# Refining a minibinder against a Nocardia carrier domain-containing protein

The target is a carrier domain-containing protein from Nocardia, possibly a single domain of it.

Target sequence: MRQRSSVEGRWSDPTSAAVTAIAELLGVPADQVSVTSPFNDLGLSSVQLARLTAVLEDALGVSISLTDLFDHPDIERLVEHTATR

Starting binder sequence: QRNRESIEELKKEIERQYEEFRKGAKRRREREIADGGDPDEIREFDERFRGWVEQFEKGLRQLEEREEEEEQ

Folding the sequences together gives this model.
């Protein structure tokens, strides 16, 4: 079942998945994405903040809103929140 | 950077999410006050909310200016 092996990268923890997704959204290397910096300090435009909900929903597998980003304003806090839902 | 149609779609998407955000934040604030919320925590909430509002309204204004520039 060769198709199953193509998803082996899913062993990444949720924090790494969110970092990768945000780095792709910004067009920067992943090492420039701090997991403790508030989302509104990452250099995201308002357009990118609005799109961030969909990007993180895909990366984390749960529904995410702008209110979730406001209430859990960095990657570490948001990932912890999604683990308790 | 994108064409006109792409900018219009982005603007509408942002406006929709921004409206939902404002409604949710207002409801959360009302619930916190009703529960006897700490004034310092409410003040911090309001300061964060204002910062987000300013960022989104600035971004929407910038999208409108880009649309107008392309129409000239």
């Amino acid at each position: 079942m060769r198709q199953r092996s193509s998803v082996e990268g899913r062993w990444s923890d949720p924090t790494s998945a969110a970092v990768t997704a945000i780095a792709e959204l910004l067009g920067v290397p992943a090492d420039q994405v701090s997991v403790t910096s508030p989302f509104n300090d990452l250099g995201l435009s308002s357009v990118q903040l609005a799109r961030l909900t969909a990007v993180l929903e895909d990366a984390l597998g749960v529904s995410i809103s702008l209110t979730d980003l406001f209430d859990h304003p960095d990657i570490e806090r948001l990932v912890e929140h999604t683990a308790t839902r | 950077q994108r064409n006109r149609e792409s900018i219009e779609e982005l603007k509408k998407e942002i406006e929709r999410q921004y409206e939902e955000f404002r409604k949710g934040a207002k409801r959360r604030r009302e619930r916190e006050i009703a529960d006897g919320g700490d004034p310092d925590e409410i003040r911090e909430f309001d300061e964060r909310f204002r910062g987000w509002v300013e960022q989104f309204e600035k971004g929407l204004r910038q999208l409108e200016e880009r649309e107008e520039e392309e129409e000239q």

All structures and changes in binding described here are computed predictions, not measurements.

## 1. Positions 45 and 56

With aspartate in place of Phe45 and tyrosine in place of Phe56, both in the binder's second helix, predicted binding is weaker. Phe45 rests against the target's Phe70, which aspartate hardly reaches. Phe56 meets the target's Ser46, Leu49 and Leu66, whereas tyrosine only grazes Ser46. Lost hydrophobic packing at either site could be responsible, and neither change is kept.

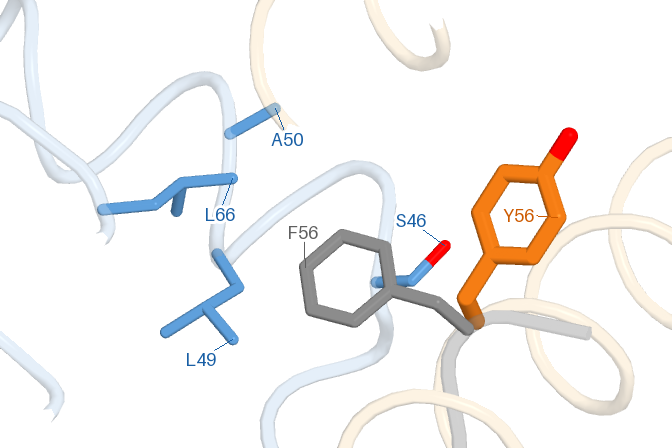
Tyrosine (orange) in place of Phe56 (gray) is shown with target residues Ser46, Leu49, Ala50 and Leu66 (blue). Throughout, dashed lines are the polar contacts of just the one model drawn; the text goes by what most predictions agree on, which may be fewer bonds.

## 2. Positions 14 and 56

Alanine in place of Ile14, together with isoleucine in place of Phe56, comes out behind in the prediction. In the parent sequence, Ile14 of the first helix covers the target's Val47 and Ala50. Both replacements are smaller, but the variant cannot be placed reliably on the target, so the cause is unclear. The parent stays.

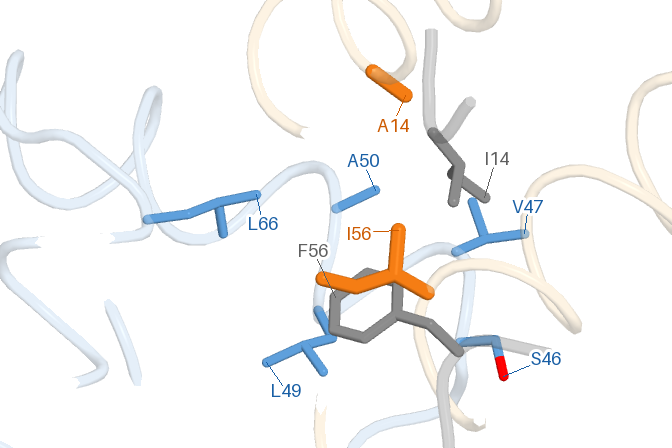
Isoleucine in place of Phe56 and alanine in place of Ile14 appear with the target's Val47, Leu49, Ala50 and Leu66.

## 3. Positions 14 and 52

A variant with leucine in place of Ile14 and methionine in place of Trp52 is predicted to bind far more weakly and is dropped. The parent's Trp52, on the second helix, lies against the target's Leu66, Leu69 and Phe70. Methionine may be too slender to replace that broad ring, although no dependable complex emerges and the change at position 14 may also matter.

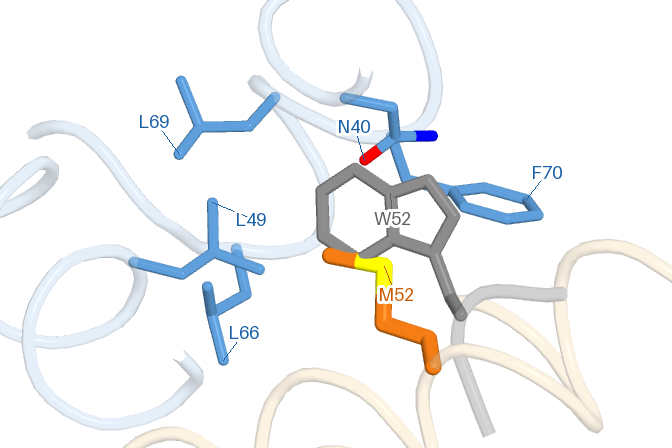
Methionine in place of Trp52 is shown with the target's Leu66, Leu69 and Phe70.

## 4. Position 59

Alanine in place of Gly59 comes out ahead in the prediction. Glycine, in the second helix, only brushes the target's Ser46, while alanine sits against both Ser46 and Val47. The binder's Trp52 also gains the target's Asn40 and Leu49, and its Gln55 hydrogen-bonds to Ser46, though the first helix loses some packing. The added methyl group probably fills a gap and may steady the helix. This variant becomes the parent sequence.

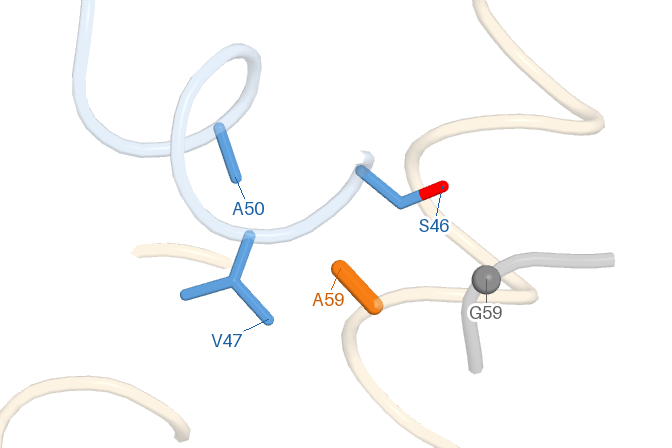
Alanine in place of Gly59 appears with the target's Ser46, Val47 and Ala50.

## 5. Positions 21 and 45

Tyrosine in place of Phe21 and valine in place of Phe45 make the design far less likely to bind, by the model. In the parent, these rings approach the target's Phe70 from different helices, and Phe21 also touches the target's Leu66. An added hydroxyl or a shortened side chain could disturb this nonpolar cluster, but the variant's placement is too uncertain to tell. Both changes are discarded.

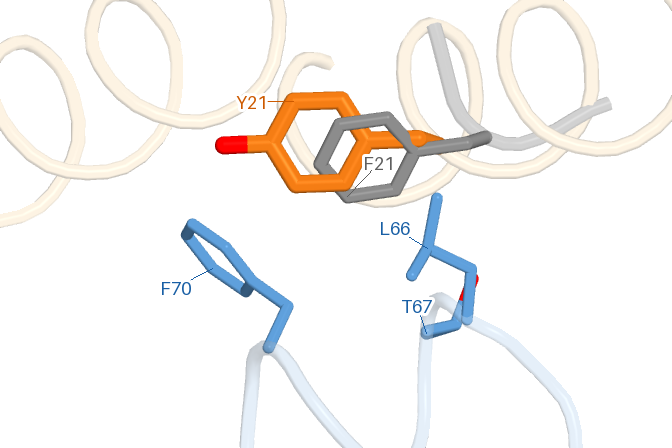
Tyrosine in place of Phe21 is drawn with the target's Leu66, Thr67 and Phe70.

## 6. Positions 28 and 45

With tyrosine in place of Arg28 and valine in place of Phe45, predicted binding is far weaker. Arg28, on the first helix, forms a salt bridge with the target's Asp71 that neutral tyrosine cannot reproduce. There is no trustworthy new complex to inspect, and losing the Phe45 ring is also a plausible cause. The parent is retained.

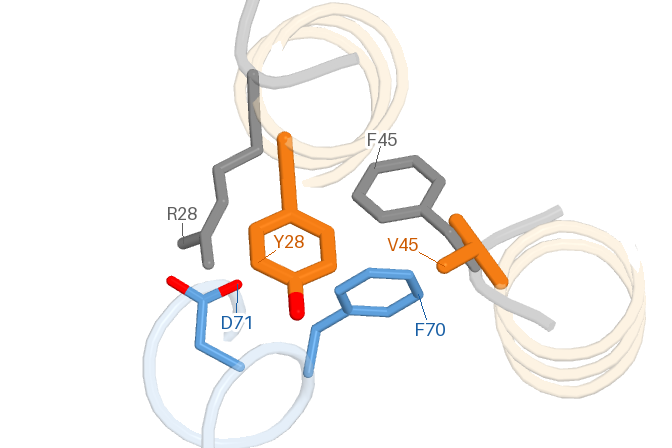
Tyrosine in place of Arg28 and valine in place of Phe45 appear with the target's Phe70 and Asp71.

## 7. Positions 34 and 56

Carrying arginine in place of Ala34 and isoleucine in place of Phe56, the binder is predicted to bind more tightly. Position 34, in the first helix, has no lasting target contact before or after. Phe56 touches the target's Ala50 and Leu66; isoleucine keeps Ala50, while the binder's Gln17 picks up Leu66.

These contacts do not clearly explain the gain. Ile56 also occurs in variant 2, so its effect may depend on the surrounding sequence, or Ala14 may account for that loss. Both changes enter the parent sequence.

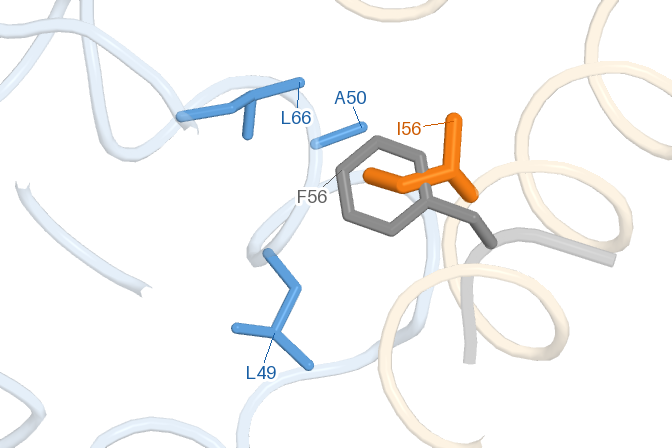
Isoleucine in place of Phe56 is shown with the target's Leu49, Ala50 and Leu66.

## 8. Position 49

Alanine in place of Phe49 is predicted to be very harmful and is not kept. This second-helix position touches the target's Phe70 with either side chain. A methyl group buries much less surface than a ring, however, which suggests that the extent of the contact matters.

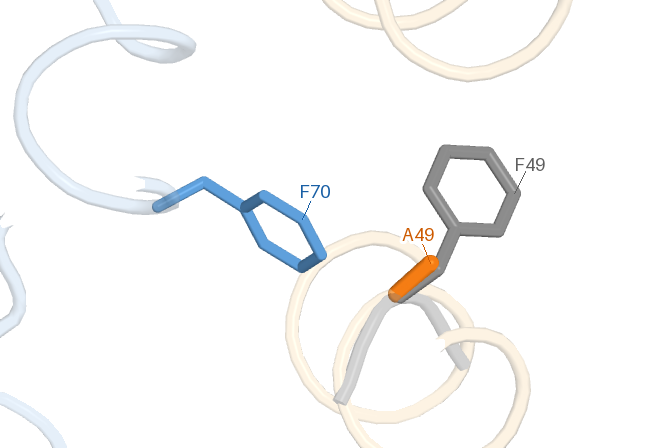
Alanine in place of Phe49 appears with the target's Phe70.

## 9. Positions 28 and 55

Asparagine in place of Arg28, combined with tyrosine in place of Gln55, comes out behind in the prediction. The salt bridge to the target's Asp71 becomes a hydrogen bond. On the second helix, tyrosine keeps the target's Leu49 and reaches Asn40, but gives up the hydrogen bond to Ser46, and nearby packing shifts. Either polar loss could contribute, and the parent stands.

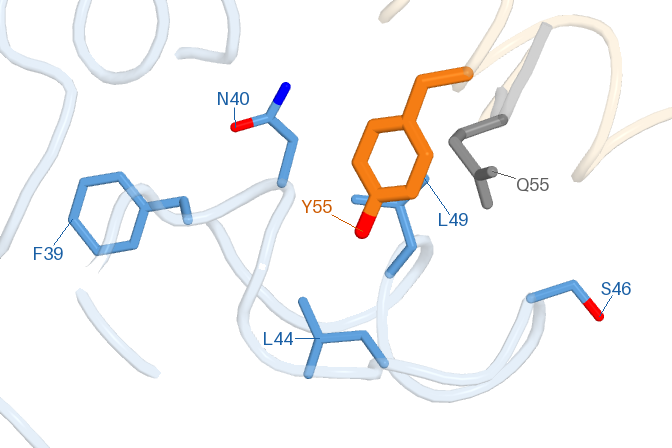
Tyrosine in place of Gln55 is drawn with the target's Asn40, Ser46 and Leu49.

## 10. Positions 10 and 28

Tryptophan in place of Leu10 and asparagine in place of Arg28 leave predicted binding far weaker. Leu10, on the first helix, lies against the target's Arg51, whereas tryptophan meets Val47. The Asp71 salt bridge again becomes a hydrogen bond, and the binder's Gln55 and Ile56 lose contacts. The bulky ring may shift the binder, though its effect is not isolated. The variant is set aside.

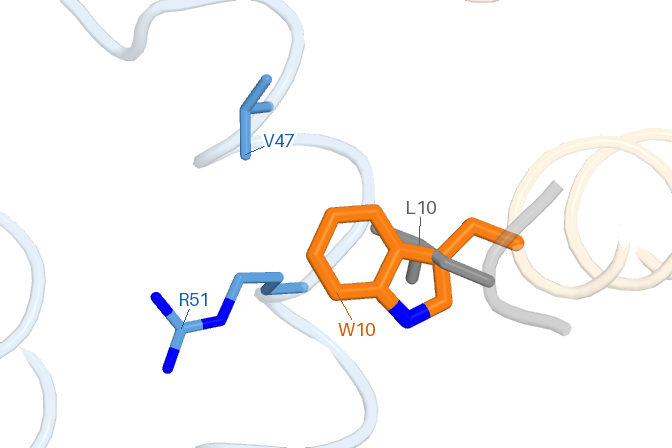
Tryptophan in place of Leu10 is shown with the target's Val47 and Arg51.

## 11. Positions 13 and 17

With histidine in place of Glu13 and lysine in place of Gln17, both on the first helix, predicted binding is stronger. Glu13 has no stable target partner, but histidine touches the target's Ala54 and takes over the hydrogen bond to Thr53 from the binder's Gln17. Lysine preserves packing against the target's Leu66, adding a salt bridge to Glu57 and a hydrogen bond to the Ile64 backbone. A more positive surface probably suits this acidic spot, and the pair is carried forward.

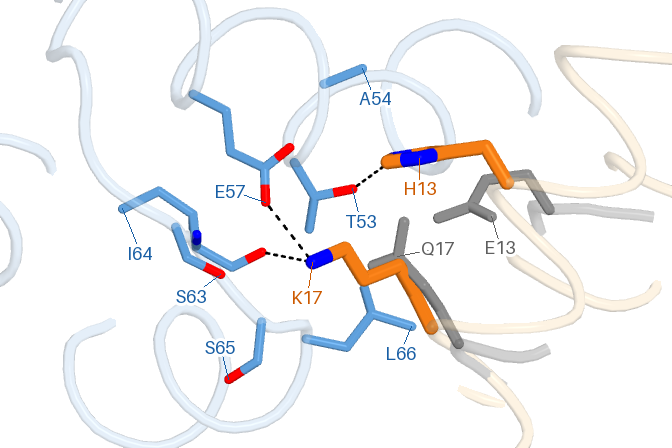
Lysine in place of Gln17 and histidine in place of Glu13 appear with the target's Thr53, Ala54, Glu57, Ile64 and Leu66.

## 12. Positions 24 and 58

Valine in place of Gly24 and glutamine in place of Lys58 make binding more likely, by the model. Valine, on the first helix, just reaches the target's Thr67, where glycine has no consistent contact. Glutamine, on the second, retains lysine's packing against the target's Ser46 and adds a hydrogen bond to it. That bond or a less flexible first helix could explain the gain. Both changes join the parent sequence.

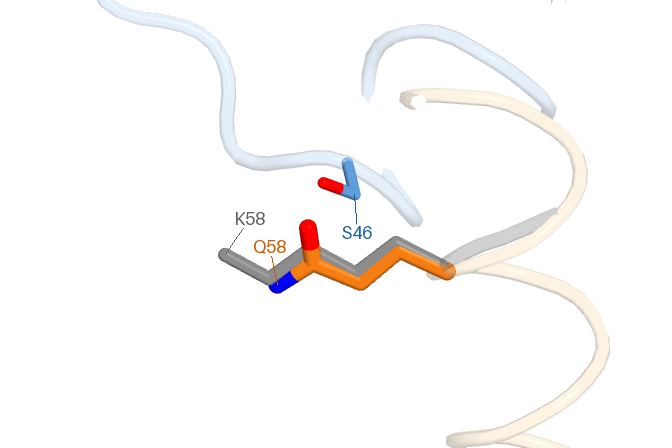
Glutamine in place of Lys58 is drawn with the target's Ser46.

## 13. Positions 55 and 62

Threonine in place of Gln55 and glutamate in place of Gln62 leave predicted binding about the same. Threonine touches the target's Ser46 and Leu49 without glutamine's hydrogen bond, and glutamate, further along the second helix, keeps the contact with Val47. The binder's Trp52 loses the target's Asn40. The hydrogen bond from position 55 thus seems dispensable here, perhaps because Gln58 supplies another. The parent is unchanged.

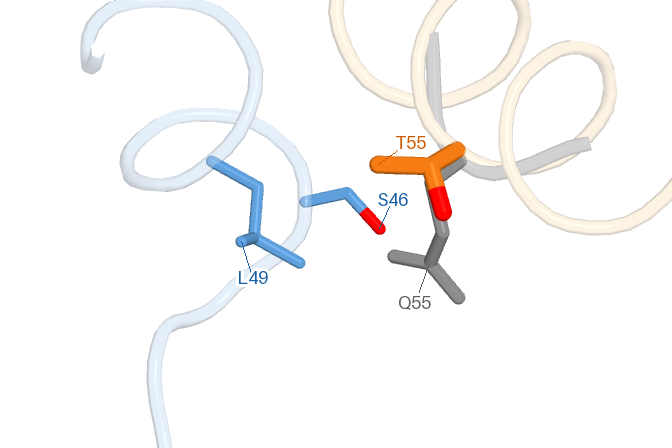
Threonine in place of Gln55 appears with the target's Ser46 and Leu49.

## 14. Positions 4 and 46

Tyrosine in place of Arg4, with serine in place of Asp46, comes out roughly level in the prediction. Neither original residue engages the target steadily. Tyrosine, early in the first helix, gains the target's Ala54, while serine in the second stays off the interface. The added contact brings no evident benefit, and neither change is adopted.

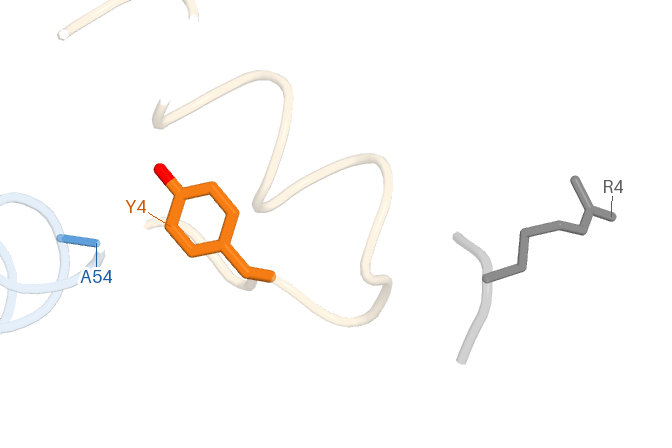
Tyrosine in place of Arg4 is shown with the target's Ala54, the old binder overlaid on the new pose.

## 15. Positions 49 and 64

With alanine in place of Phe49 and aspartate in place of Glu64, the design is predicted to bind more weakly. Position 64, in the second helix, has no persistent target contact in either form, and Ala49 still touches the target's Phe70. Given variant 8, the missing ring is the likelier cause. The parent stays.

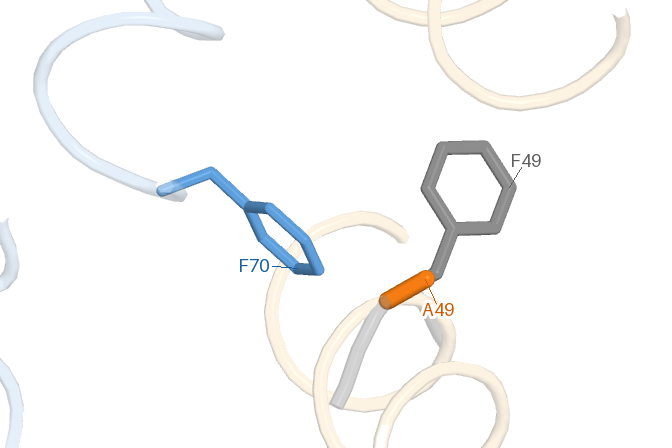
Alanine in place of Phe49 is drawn with the target's Phe70.

## 16. Positions 54 and 65

Aspartate in place of Glu54 and isoleucine in place of Glu65 are predicted to be harmless but no real help. Both second-helix positions lack steady target contacts before and after. Elsewhere, the binder's Lys17 gains the target's Thr53, and its Gln62 loses the target's Val47. The changes are not kept.

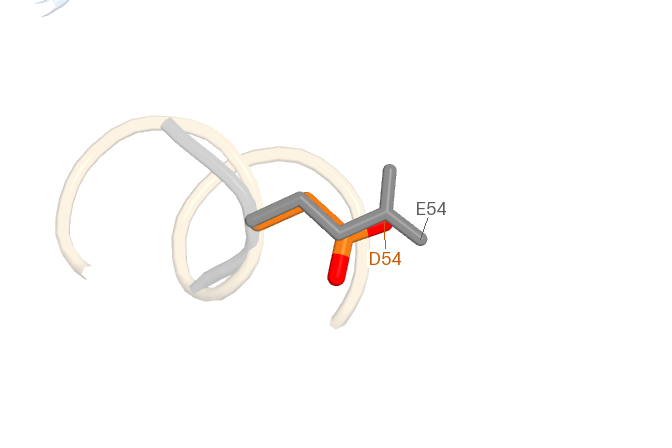
Aspartate in place of Glu54 is shown with no target residue close enough to draw.

## What the target asks of a binder

The best design is variant 12, which comes out far ahead of the start in the prediction and has a confidently modelled interface. It carries His13, Lys17, Val24, Arg34, Ile56, Gln58 and Ala59.

Final binder sequence: QRNRESIEELKKHIERKYEEFRKVAKRRREREIRDGGDPDEIREFDERFRGWVEQIEQALRQLEEREEEEEQ

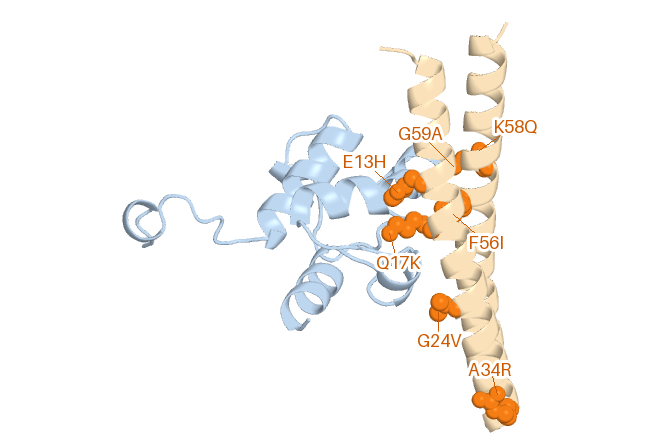
The final complex shows the target in pale blue and the binder in pale orange, with side chains that differ from the start as orange spheres.

The predictions favor an aromatic core, with the binder's Phe21, Phe45, Phe49 and Trp52 surrounding the target's Phe70, and Phe21 and Trp52 also covering Leu66. The evidence is clearest for Phe49, the only one changed alone. Smaller nonpolar residues serve beside this core: Ile14 and Ile56 against the target's Ala50, and Ala59 against its Ser46 and Val47.

Around the edge, the favored design has positive side chains at positions 17 and 28, facing the target's Glu57 and Asp71, and hydrogen-bonding ones at 13 and 58, facing its Thr53 and Ser46.

The predictions argue against shrinking the core rings or leaving glycine at position 59. On the less certain evidence of paired changes, they also disfavor removing the charge at 28, replacing Ile14, or putting tryptophan at 10 or tyrosine at 21, 55 or 56.